Minibinder changes against a DUF2642 domain-containing protein, step by step

The target is a DUF2642 domain-containing protein from Cyanobacteriota, and the binder is an 80-residue minibinder.

Target sequence: MSAAQESARHPQLLDRLRHELGPEAQLVSVRQADSQRLRGVAVCAGRILSFVLEAEQNRLRTQPLFEVLEHRRLR

Starting binder sequence: MSEEEKARERKYRNLRQALIKLLRRLHRQLRRLRRQNDPESKEQARIVERQIRIAKKLLRALDKKDWKALEKLLEEVLEQ

Predicted starting complex, target first:
């Protein structure tokens, strides 16, 4: 299933991503992780992000796709 | 070209440019870690080397327009 088809199944997700990240946000992939969560990859303003949308709480969380080293202290 | 195809082309162009920018940052980080040469920096360098290999695989899938390989690689990264 293509990212375009998944976007059509979750129209509120793209609007939510653009609200959180900016109007340039685009969905690269999305899938149902379980009954309560969507997860996937987005690109915005030169960044590649992973995301999780928790449906019941309507909470969107994002982080860099390679979060561990991109945000970790380099000591 | 359909509007769907145009949107897909923009998405993958943007993803490709973001991967190139990410690879530049990862290579800079790797050079710095190798100069430090302490045990912690060596372990972090191995992690960054793996990330570079994955990012290069993503770029190759994009260049080949191999969408199934691209999706599989992205899922593997998300599982980590």
């Amino acid at each position: 299933m293509s990212a375009a088809q998944e976007s059509a199944r979750h129209p509120q997700l793209l609007d939510r991503l653009r609200h959180e990240l900016g109007p340039e946000a685009q969905l690269v992939s999305v899938r149902q992780a379980d009954s309560q969560r969507l997860r996937g990859v987005a690109v915005c303003a030169g960044r590649i992000l992973s995301f999780v949308l928790e449906a019941e709480q309507n909470r969107l969380r994002t982080q860099p796709l390679f979060e561990v080293l991109e945000h970790r202290r380099l000591r | 070209m359909s509007e769907e195809e145009k949107a897909r082309e923009r998405k993958y162009r943007n993803l490709r440019q973001a991967l190139i920018k990410l690879l530049r940052r990862l290579h800079r980080q790797l050079r710095r870690l190798r100069r430090q040469n302490d045990p912690e920096s060596k372990e972090q360098a191995r992690i960054v080397e793996r990330q570079i290999r994955i990012a290069k695989k993503l770029l190759r899938a994009l260049d080949k327009k191999d969408w199934k390989a691209l999706e599989k690689l992205l899922e593997e990264v998300l599982e980590q």

Every structure, contact and verdict below was computed, not measured in a lab.

1. The changes were R8M, L22A and E75H. R8, in a loop, had no lasting contact with the target. L22, in helix 2, lay against the target's F66. E75, in helix 4, rested on the target's R31 and formed a salt bridge with it. The trio outperformed the starting design in silico and became the baseline. M8 still touched nothing and A22 only grazed F66, while H75 kept R31 through packing and a hydrogen bond. The binder also shifted, bringing L19 and L26 onto F66. That may have made up for the smaller side chain at 22, but the three changes can't be separated.

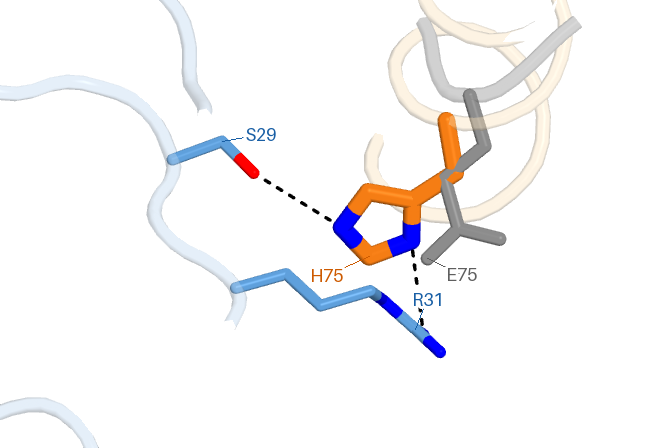
Close-up of E75H, with the old side chain in gray, the new one in orange and the target's S29 and R31 in blue. Throughout, dashed lines are the polar contacts of just the one model drawn; the description keeps to bonds found in a majority of the models.

2. The changes were L15F, A22F and L26Q, all in helix 2. L15 sat against the target's V28 and I48, A22 skimmed F66, and L26 packed on F66. The combination was predicted to be neutral, so the baseline stayed. F15 held the same two residues as L15 had. F22 now packed on F66, while Q26 let go of it. One greasy contact replacing another is a plausible reason for the even result.

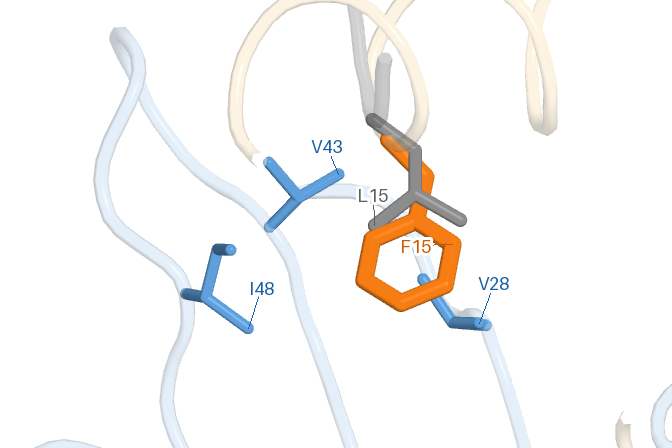
Close-up of L15F, with the target's V28, V43 and I48.

3. The changes were Q29A, K72R and H75D. Q29, in helix 2, rested on the target's L69. K72, in helix 4, faced no target residue. H75 packed on the target's R31 and hydrogen-bonded to it. Predicted binding was about level with the baseline, which was kept. A29 lost L69, R72 still touched nothing, and D75 formed a salt bridge with R31. Negative aspartate suits positive arginine, but that gain came with losses, including the binder's E71 hydrogen bond to the target's S29.

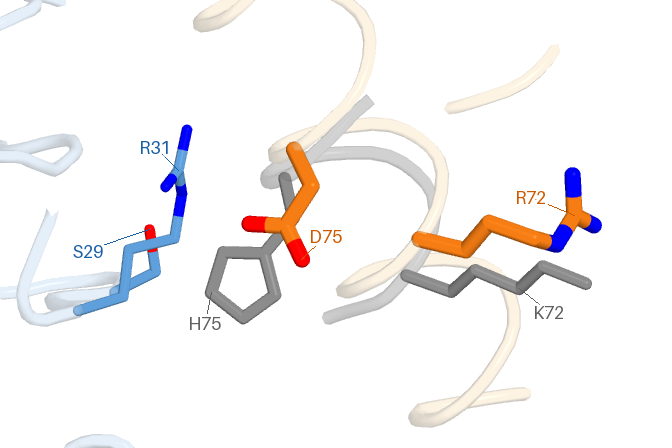
Close-up of H75D and K72R, with the target's S29 and R31.

4. The changes were L62I in helix 3 and L70V in helix 4. Neither leucine was in contact with the target. The prediction put this pair level with the baseline, which did not change. I62 and V70 also stayed clear of the target. Both swaps keep a greasy side chain of similar size, which probably explains the small effect.

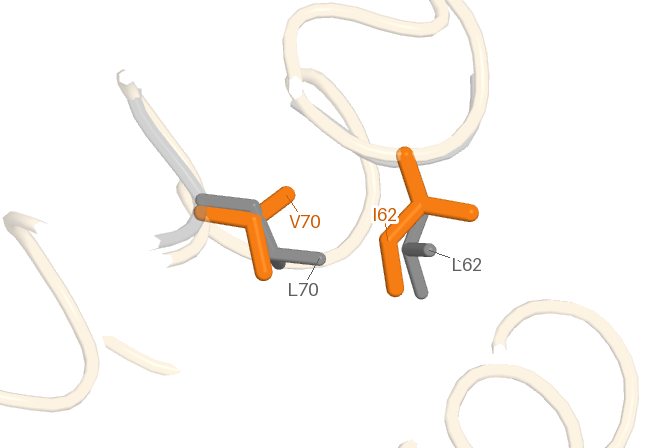
Close-up of L62I and L70V, with no target residue close enough to be drawn.

5. The changes were Q44K, Q51K and E79D. Q44, in helix 3, lay on the target's L69. Q51, also in helix 3, packed on F66 and E67 and hydrogen-bonded to the backbone of E67. E79, in helix 4, had no lasting contact. This set came out ahead in the prediction, and all three changes entered the baseline. K44 lost L69, but K51 packed on F66, L69 and E70 and formed a salt bridge with E70. D79 formed another with the target's R31. The new pairs of opposite charge may have helped, though no single change can be credited.

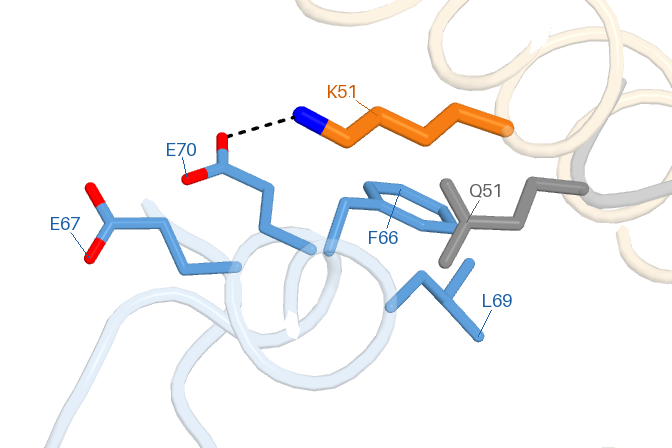
Close-up of Q51K, with the target's F66, E67, L69 and E70.

6. The changes were K21A, R50Q and D79K. K21, in helix 2, brushed the target's G46, and R50, in helix 3, brushed L69. D79 held its salt bridge with the target's R31. Together they were predicted to be neutral, leaving the baseline as it was. A21 touched nothing, Q50 still brushed L69, and K79 made no contact. Lysine and arginine are both positive, so the salt bridge was gone. Its loss cost nothing visible here, and the contacts don't show what, if anything, offset it.

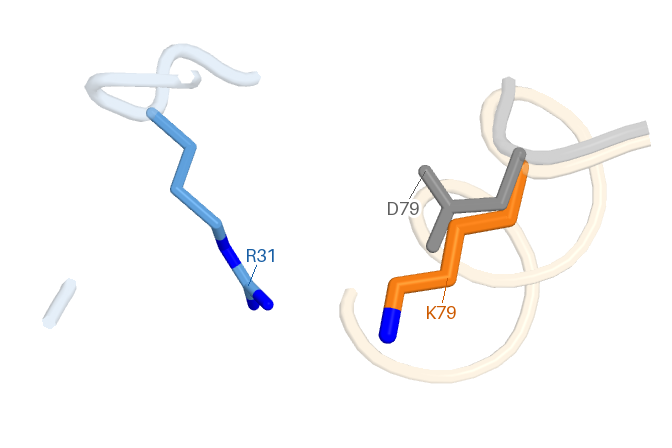
Close-up of D79K, with the target's R31.

7. The changes were A55S, V77S and D79L. A55, in helix 3, packed on the target's F66. V77, in helix 4, packed on L65, and D79 paired with R31. The set was predicted to diminish binding, so the baseline stood. S55 merely skimmed F66, S77 kept L65, and L79 touched nothing. The binder shifted, and K51 lost its salt bridge with the target's E70. Losing D79 was tolerated in step 6, so the polar serines beside greasy residues are a likelier cost, though this is unproven.

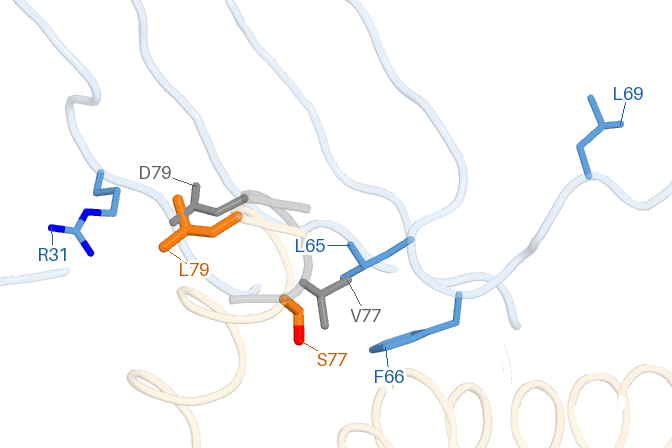
Close-up of V77S and D79L, with the target's R31, L65, F66 and L69.

8. The changes were N14H, R50Q and L78H. N14, in helix 2, hydrogen-bonded to the target's Q26, and R50 brushed L69. L78, in helix 4, packed on R39, G40, V41 and S50, with its own backbone hydrogen-bonded to R39. Predicted binding was weaker than the baseline's, and none of the three was kept. H14 held Q26 and packed on it too, while Q50 lost L69. H78 kept all of L78's contacts and added hydrogen bonds to S50 and to the backbone of G40. More hydrogen bonds did not mean a better prediction. Histidine's greater polarity beside V41 may be part of the reason.

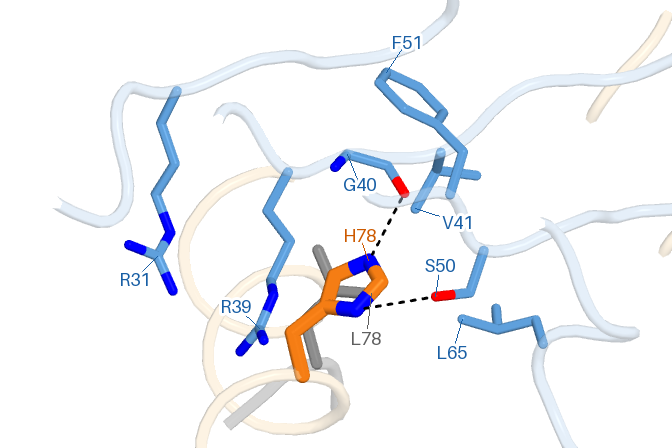
Close-up of L78H, with the target's R31, R39, G40, V41, S50, F51 and L65.

9. The changes were K11V and A55Y. K11, in helix 2, packed on the target's Q26 and V28 and hydrogen-bonded to the backbone of L27. A55 sat against F66. The pair underperformed the baseline in silico and was dropped. V11 kept Q26 and V28 and reached A3, but lost the hydrogen bond. Y55 packed on F66 and L69 and hydrogen-bonded to the backbone of F66. Meanwhile the binder's L19, I54 and L58 all came away from F66. Tyrosine is far bulkier than alanine, so crowding is a reasonable guess.

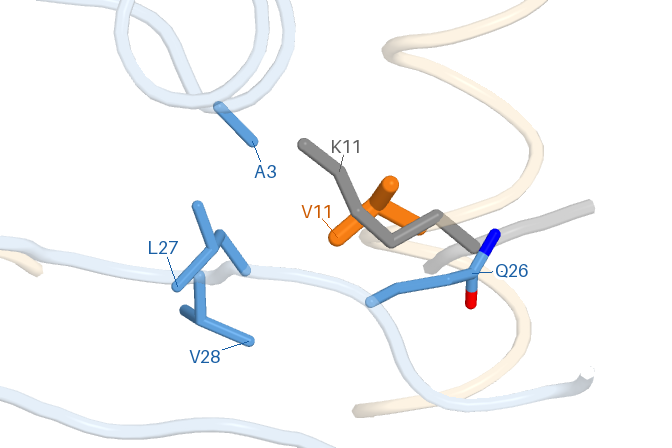
Close-up of K11V, with the target's A3, Q26, L27 and V28.

10. The changes were A7P, E71H and L74R. A7, in helix 1, grazed the target's Q26. E71, in helix 4, hydrogen-bonded to S29, and L74, in the same helix, packed on V41. This combination was predicted to be strongly deleterious, and the baseline was retained. P7 and H71 touched nothing, and R74 only skimmed V28 and S29. The binder moved, and K51 lost its salt bridge with the target's E70. A charged arginine is a poor replacement for leucine against V41, which may account for some of the drop.

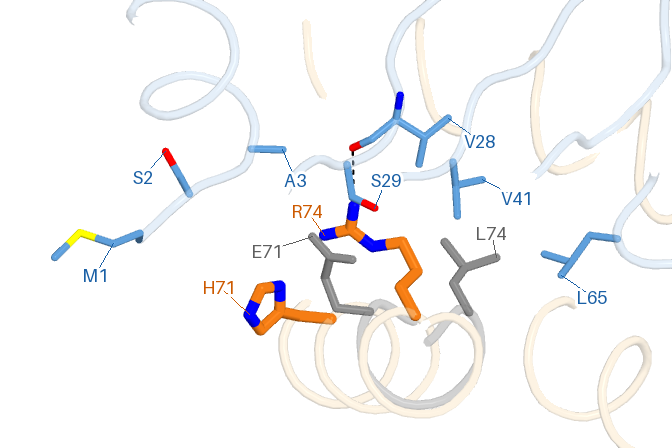
Close-up of L74R and E71H, with the target's M1, S2, A3, V28, S29, V41 and L65.

11. The changes were L19Q, E71N and V77A. L19, in helix 2, packed on the target's I48 and F66. E71 hydrogen-bonded to S29, and V77 lay on L65. The trio fell far behind the baseline in the prediction and was not adopted. The model no longer placed the binder reliably, so its new contacts can't be read. Polar glutamine in place of leucine between two greasy residues is one likely contributor.

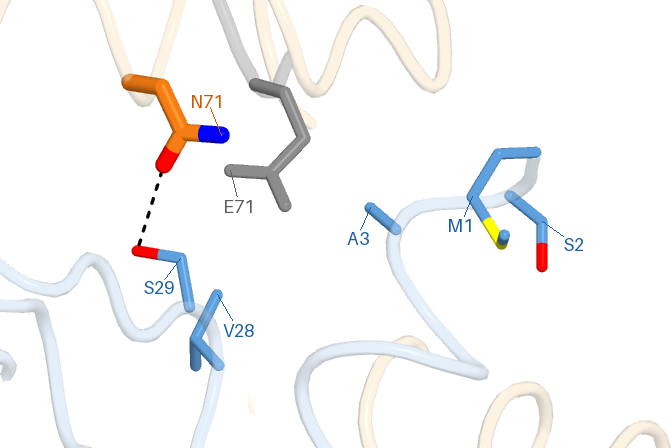
Close-up of E71N, with the target's M1, S2, A3, V28 and S29.

12. The changes were K51R, L78M and Q80K. K51 packed on the target's F66, L69 and E70, with a salt bridge to E70. L78 packed on R39, G40, V41 and S50. Q80, in the loop at the binder's end, rested on L69. The set was predicted to be deleterious, so the baseline remained. R51 packed on F66, E67 and L69 and hydrogen-bonded to the backbone of E67, but no longer paired with E70. M78 lost S50, and K80 lost L69. Arginine is as positive as lysine, so charge alone does not explain the result; the lost contacts may.

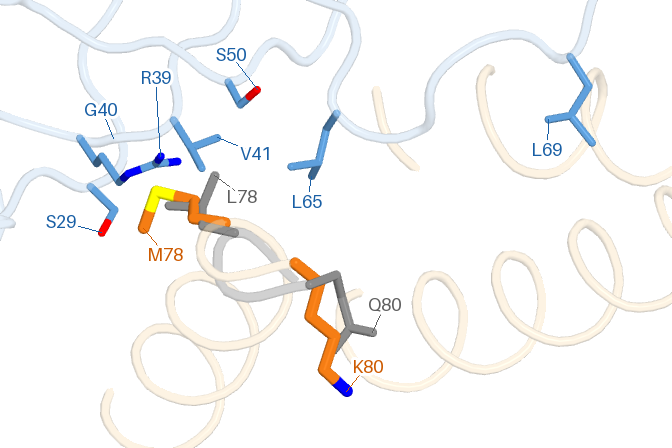
Close-up of L78M and Q80K, with the target's S29, R39, G40, V41, S50, L65 and L69.

13. The changes were K11P and E71T. K11 packed on the target's Q26 and V28 and hydrogen-bonded to the backbone of L27. E71 hydrogen-bonded to S29. The pair was predicted to boost binding, and both changes joined the baseline. P11 packed on A3 and Q26, while T71 touched nothing. Next door, the binder's Y12 now packed on A3 and hydrogen-bonded to its backbone. That new anchor may have outweighed the hydrogen bonds lost by N14, H75 and the two changed residues.

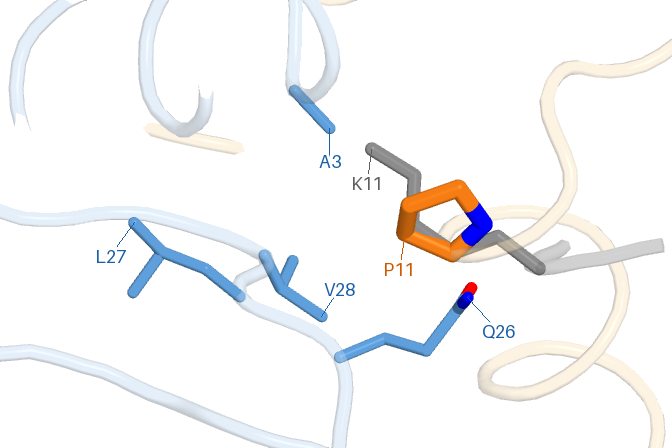
Close-up of K11P, with the target's A3, Q26, L27 and V28.

14. The changes were I54L and L58K, both in helix 3. I54 packed on the target's F66 and L69, and L58 lightly touched F66. Predicted binding was far weaker, and the baseline was left alone. No dependable placement came out of the model, so there are no new contacts to interpret. Isoleucine and leucine are alike in size and greasiness, so the charged lysine near F66 is the likelier problem, though the two were never separated.

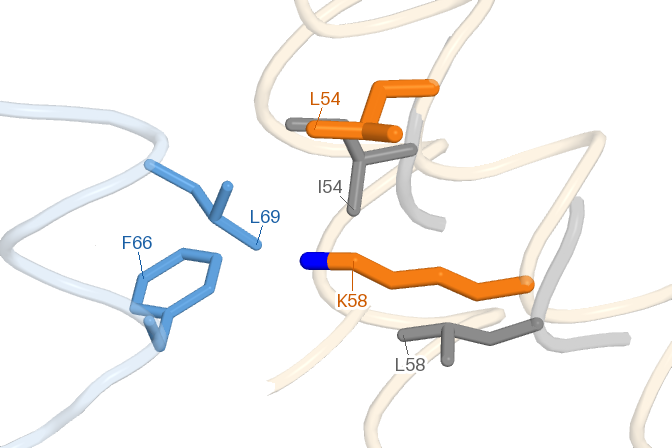
Close-up of I54L and L58K, with the target's F66 and L69.

15. The changes were L15A, A18P and L19F, all in helix 2. L15 packed on the target's V43 and I48, A18 on G46 and I48, and L19 on I48 and F66. The group came out far behind in the prediction, and the baseline held. A15 kept only I48, P18 moved to F66, and F19 swapped I48 for L65. The whole binder shifted, and P11 lost A3 and Q26. Alanine's smaller greasy surface may have weakened the hold on this patch.

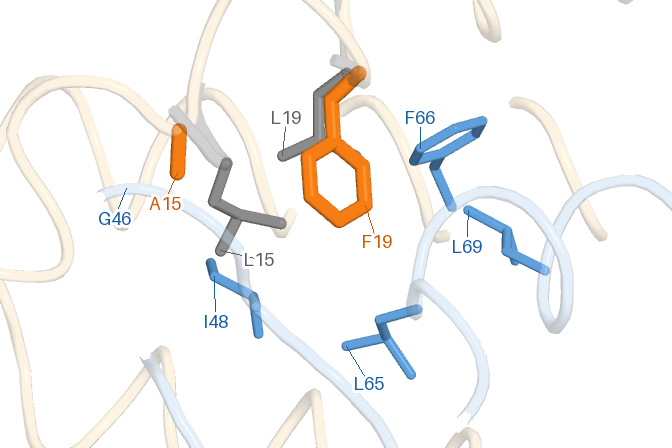
Close-up of L19F and L15A, the old binder laid onto the new pose, with the target's G46, I48, L65, F66 and L69.

16. The changes were Y12F, K51Q and H75D. Y12 packed on the target's A3 and hydrogen-bonded to its backbone. K51 packed on F66, L69 and E70 and formed a salt bridge with E70, while H75 lay on R31. The trio greatly underperformed the baseline in silico and was set aside. F12 still packed on A3 but without the hydrogen bond, Q51 kept only F66, and D75 gained a salt bridge with R31. Phenylalanine lacks tyrosine's hydroxyl and glutamine lacks lysine's charge, so two polar anchors probably went missing at once.

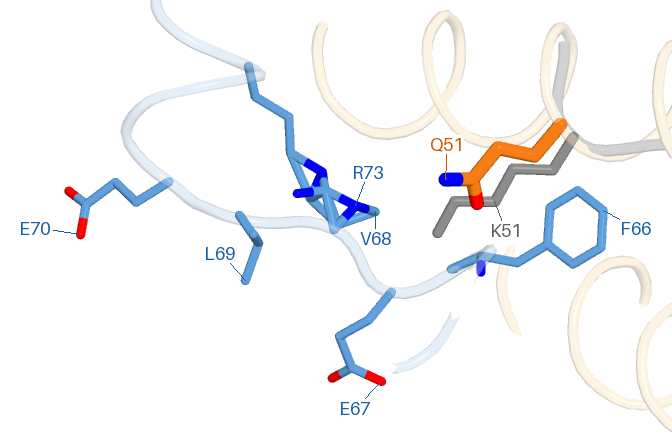
Close-up of K51Q, with the target's F66, E67, V68, L69, E70 and R73.

17. The changes were P11K, Q36R and E43I. P11 packed on the target's A3 and Q26. Q36, in a loop, and E43, in helix 3, had no lasting contact. Predicted binding was weaker than the baseline's, which was kept. K11 packed on Q26 and regained its hydrogen bond to the backbone of L27, but Y12 lost both its contacts with A3. R36 and I43 still touched nothing. Position 11 is therefore the likeliest source of the drop, perhaps through Y12, though the other two changes can't be excluded.

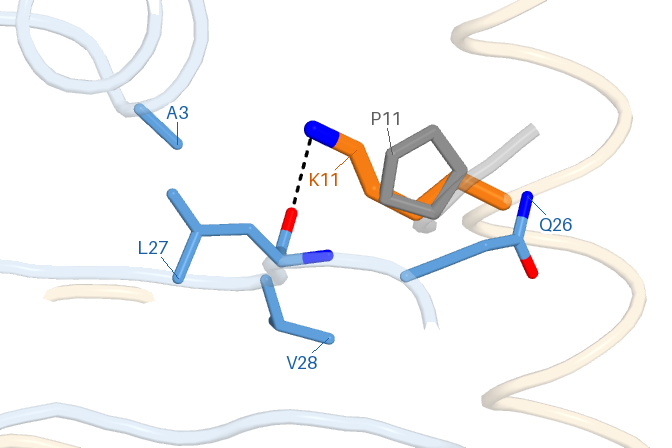
Close-up of P11K, with the target's A3, Q26, L27 and V28.

The overall best was the design from step 13, predicted to bind far more strongly than the start. It carries R8M, K11P, L22A, Q44K, Q51K, E71T, E75H and E79D.

Final binder sequence: MSEEEKAMERPYRNLRQALIKALRRLHRQLRRLRRQNDPESKEKARIVERKIRIAKKLLRALDKKDWKALTKLLHEVLDQ

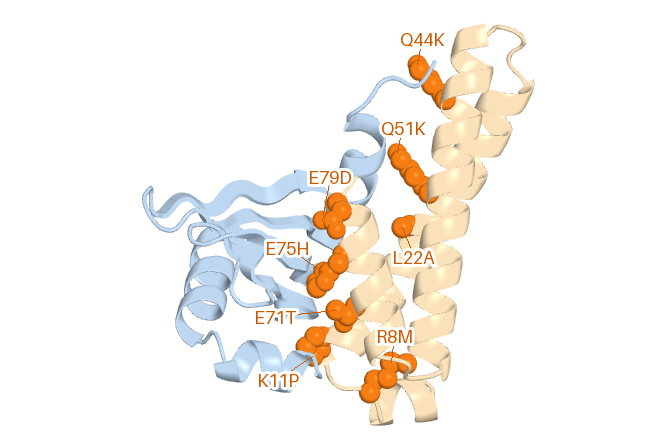
The whole final complex, target in pale blue and binder in pale orange, with the side chains that differ from the start as orange spheres.

What does this target want from a binder? The predictions favor a greasy core. In the binder, L15, A18 and L19 cover the target's V43, G46, I48 and F66, while I54 and A55 sit on F66. L74 and L78 cover V41, and V77 covers L65 and L69. Leucine, isoleucine or valine suits most of these places, with small alanine at 18 and 55. L15F was tolerated, but the sets containing L19Q, L58K, L74R or L78H all fell behind, so polar or charged side chains there look risky. So does bulk at 55.

Around that core, charge and hydrogen bonds are favored in a few places. Lysine at 51 can pair with the target's E70, and the sets that replaced it with arginine or glutamine both lost ground. Y12 is best left as tyrosine, holding the backbone of A3, with proline beside it at 11; the sets with valine or lysine at 11 did worse. Near the target's R31, the choice is looser: histidine and aspartate at 75 came out level in one set, and D79K was tolerated in another.

Most changes were tested in groups, so these are leanings, not rules. A sensible approach is to protect the greasy core first, keep Y12 and K51, and not count on extra hydrogen bonds to make up for a disturbed core.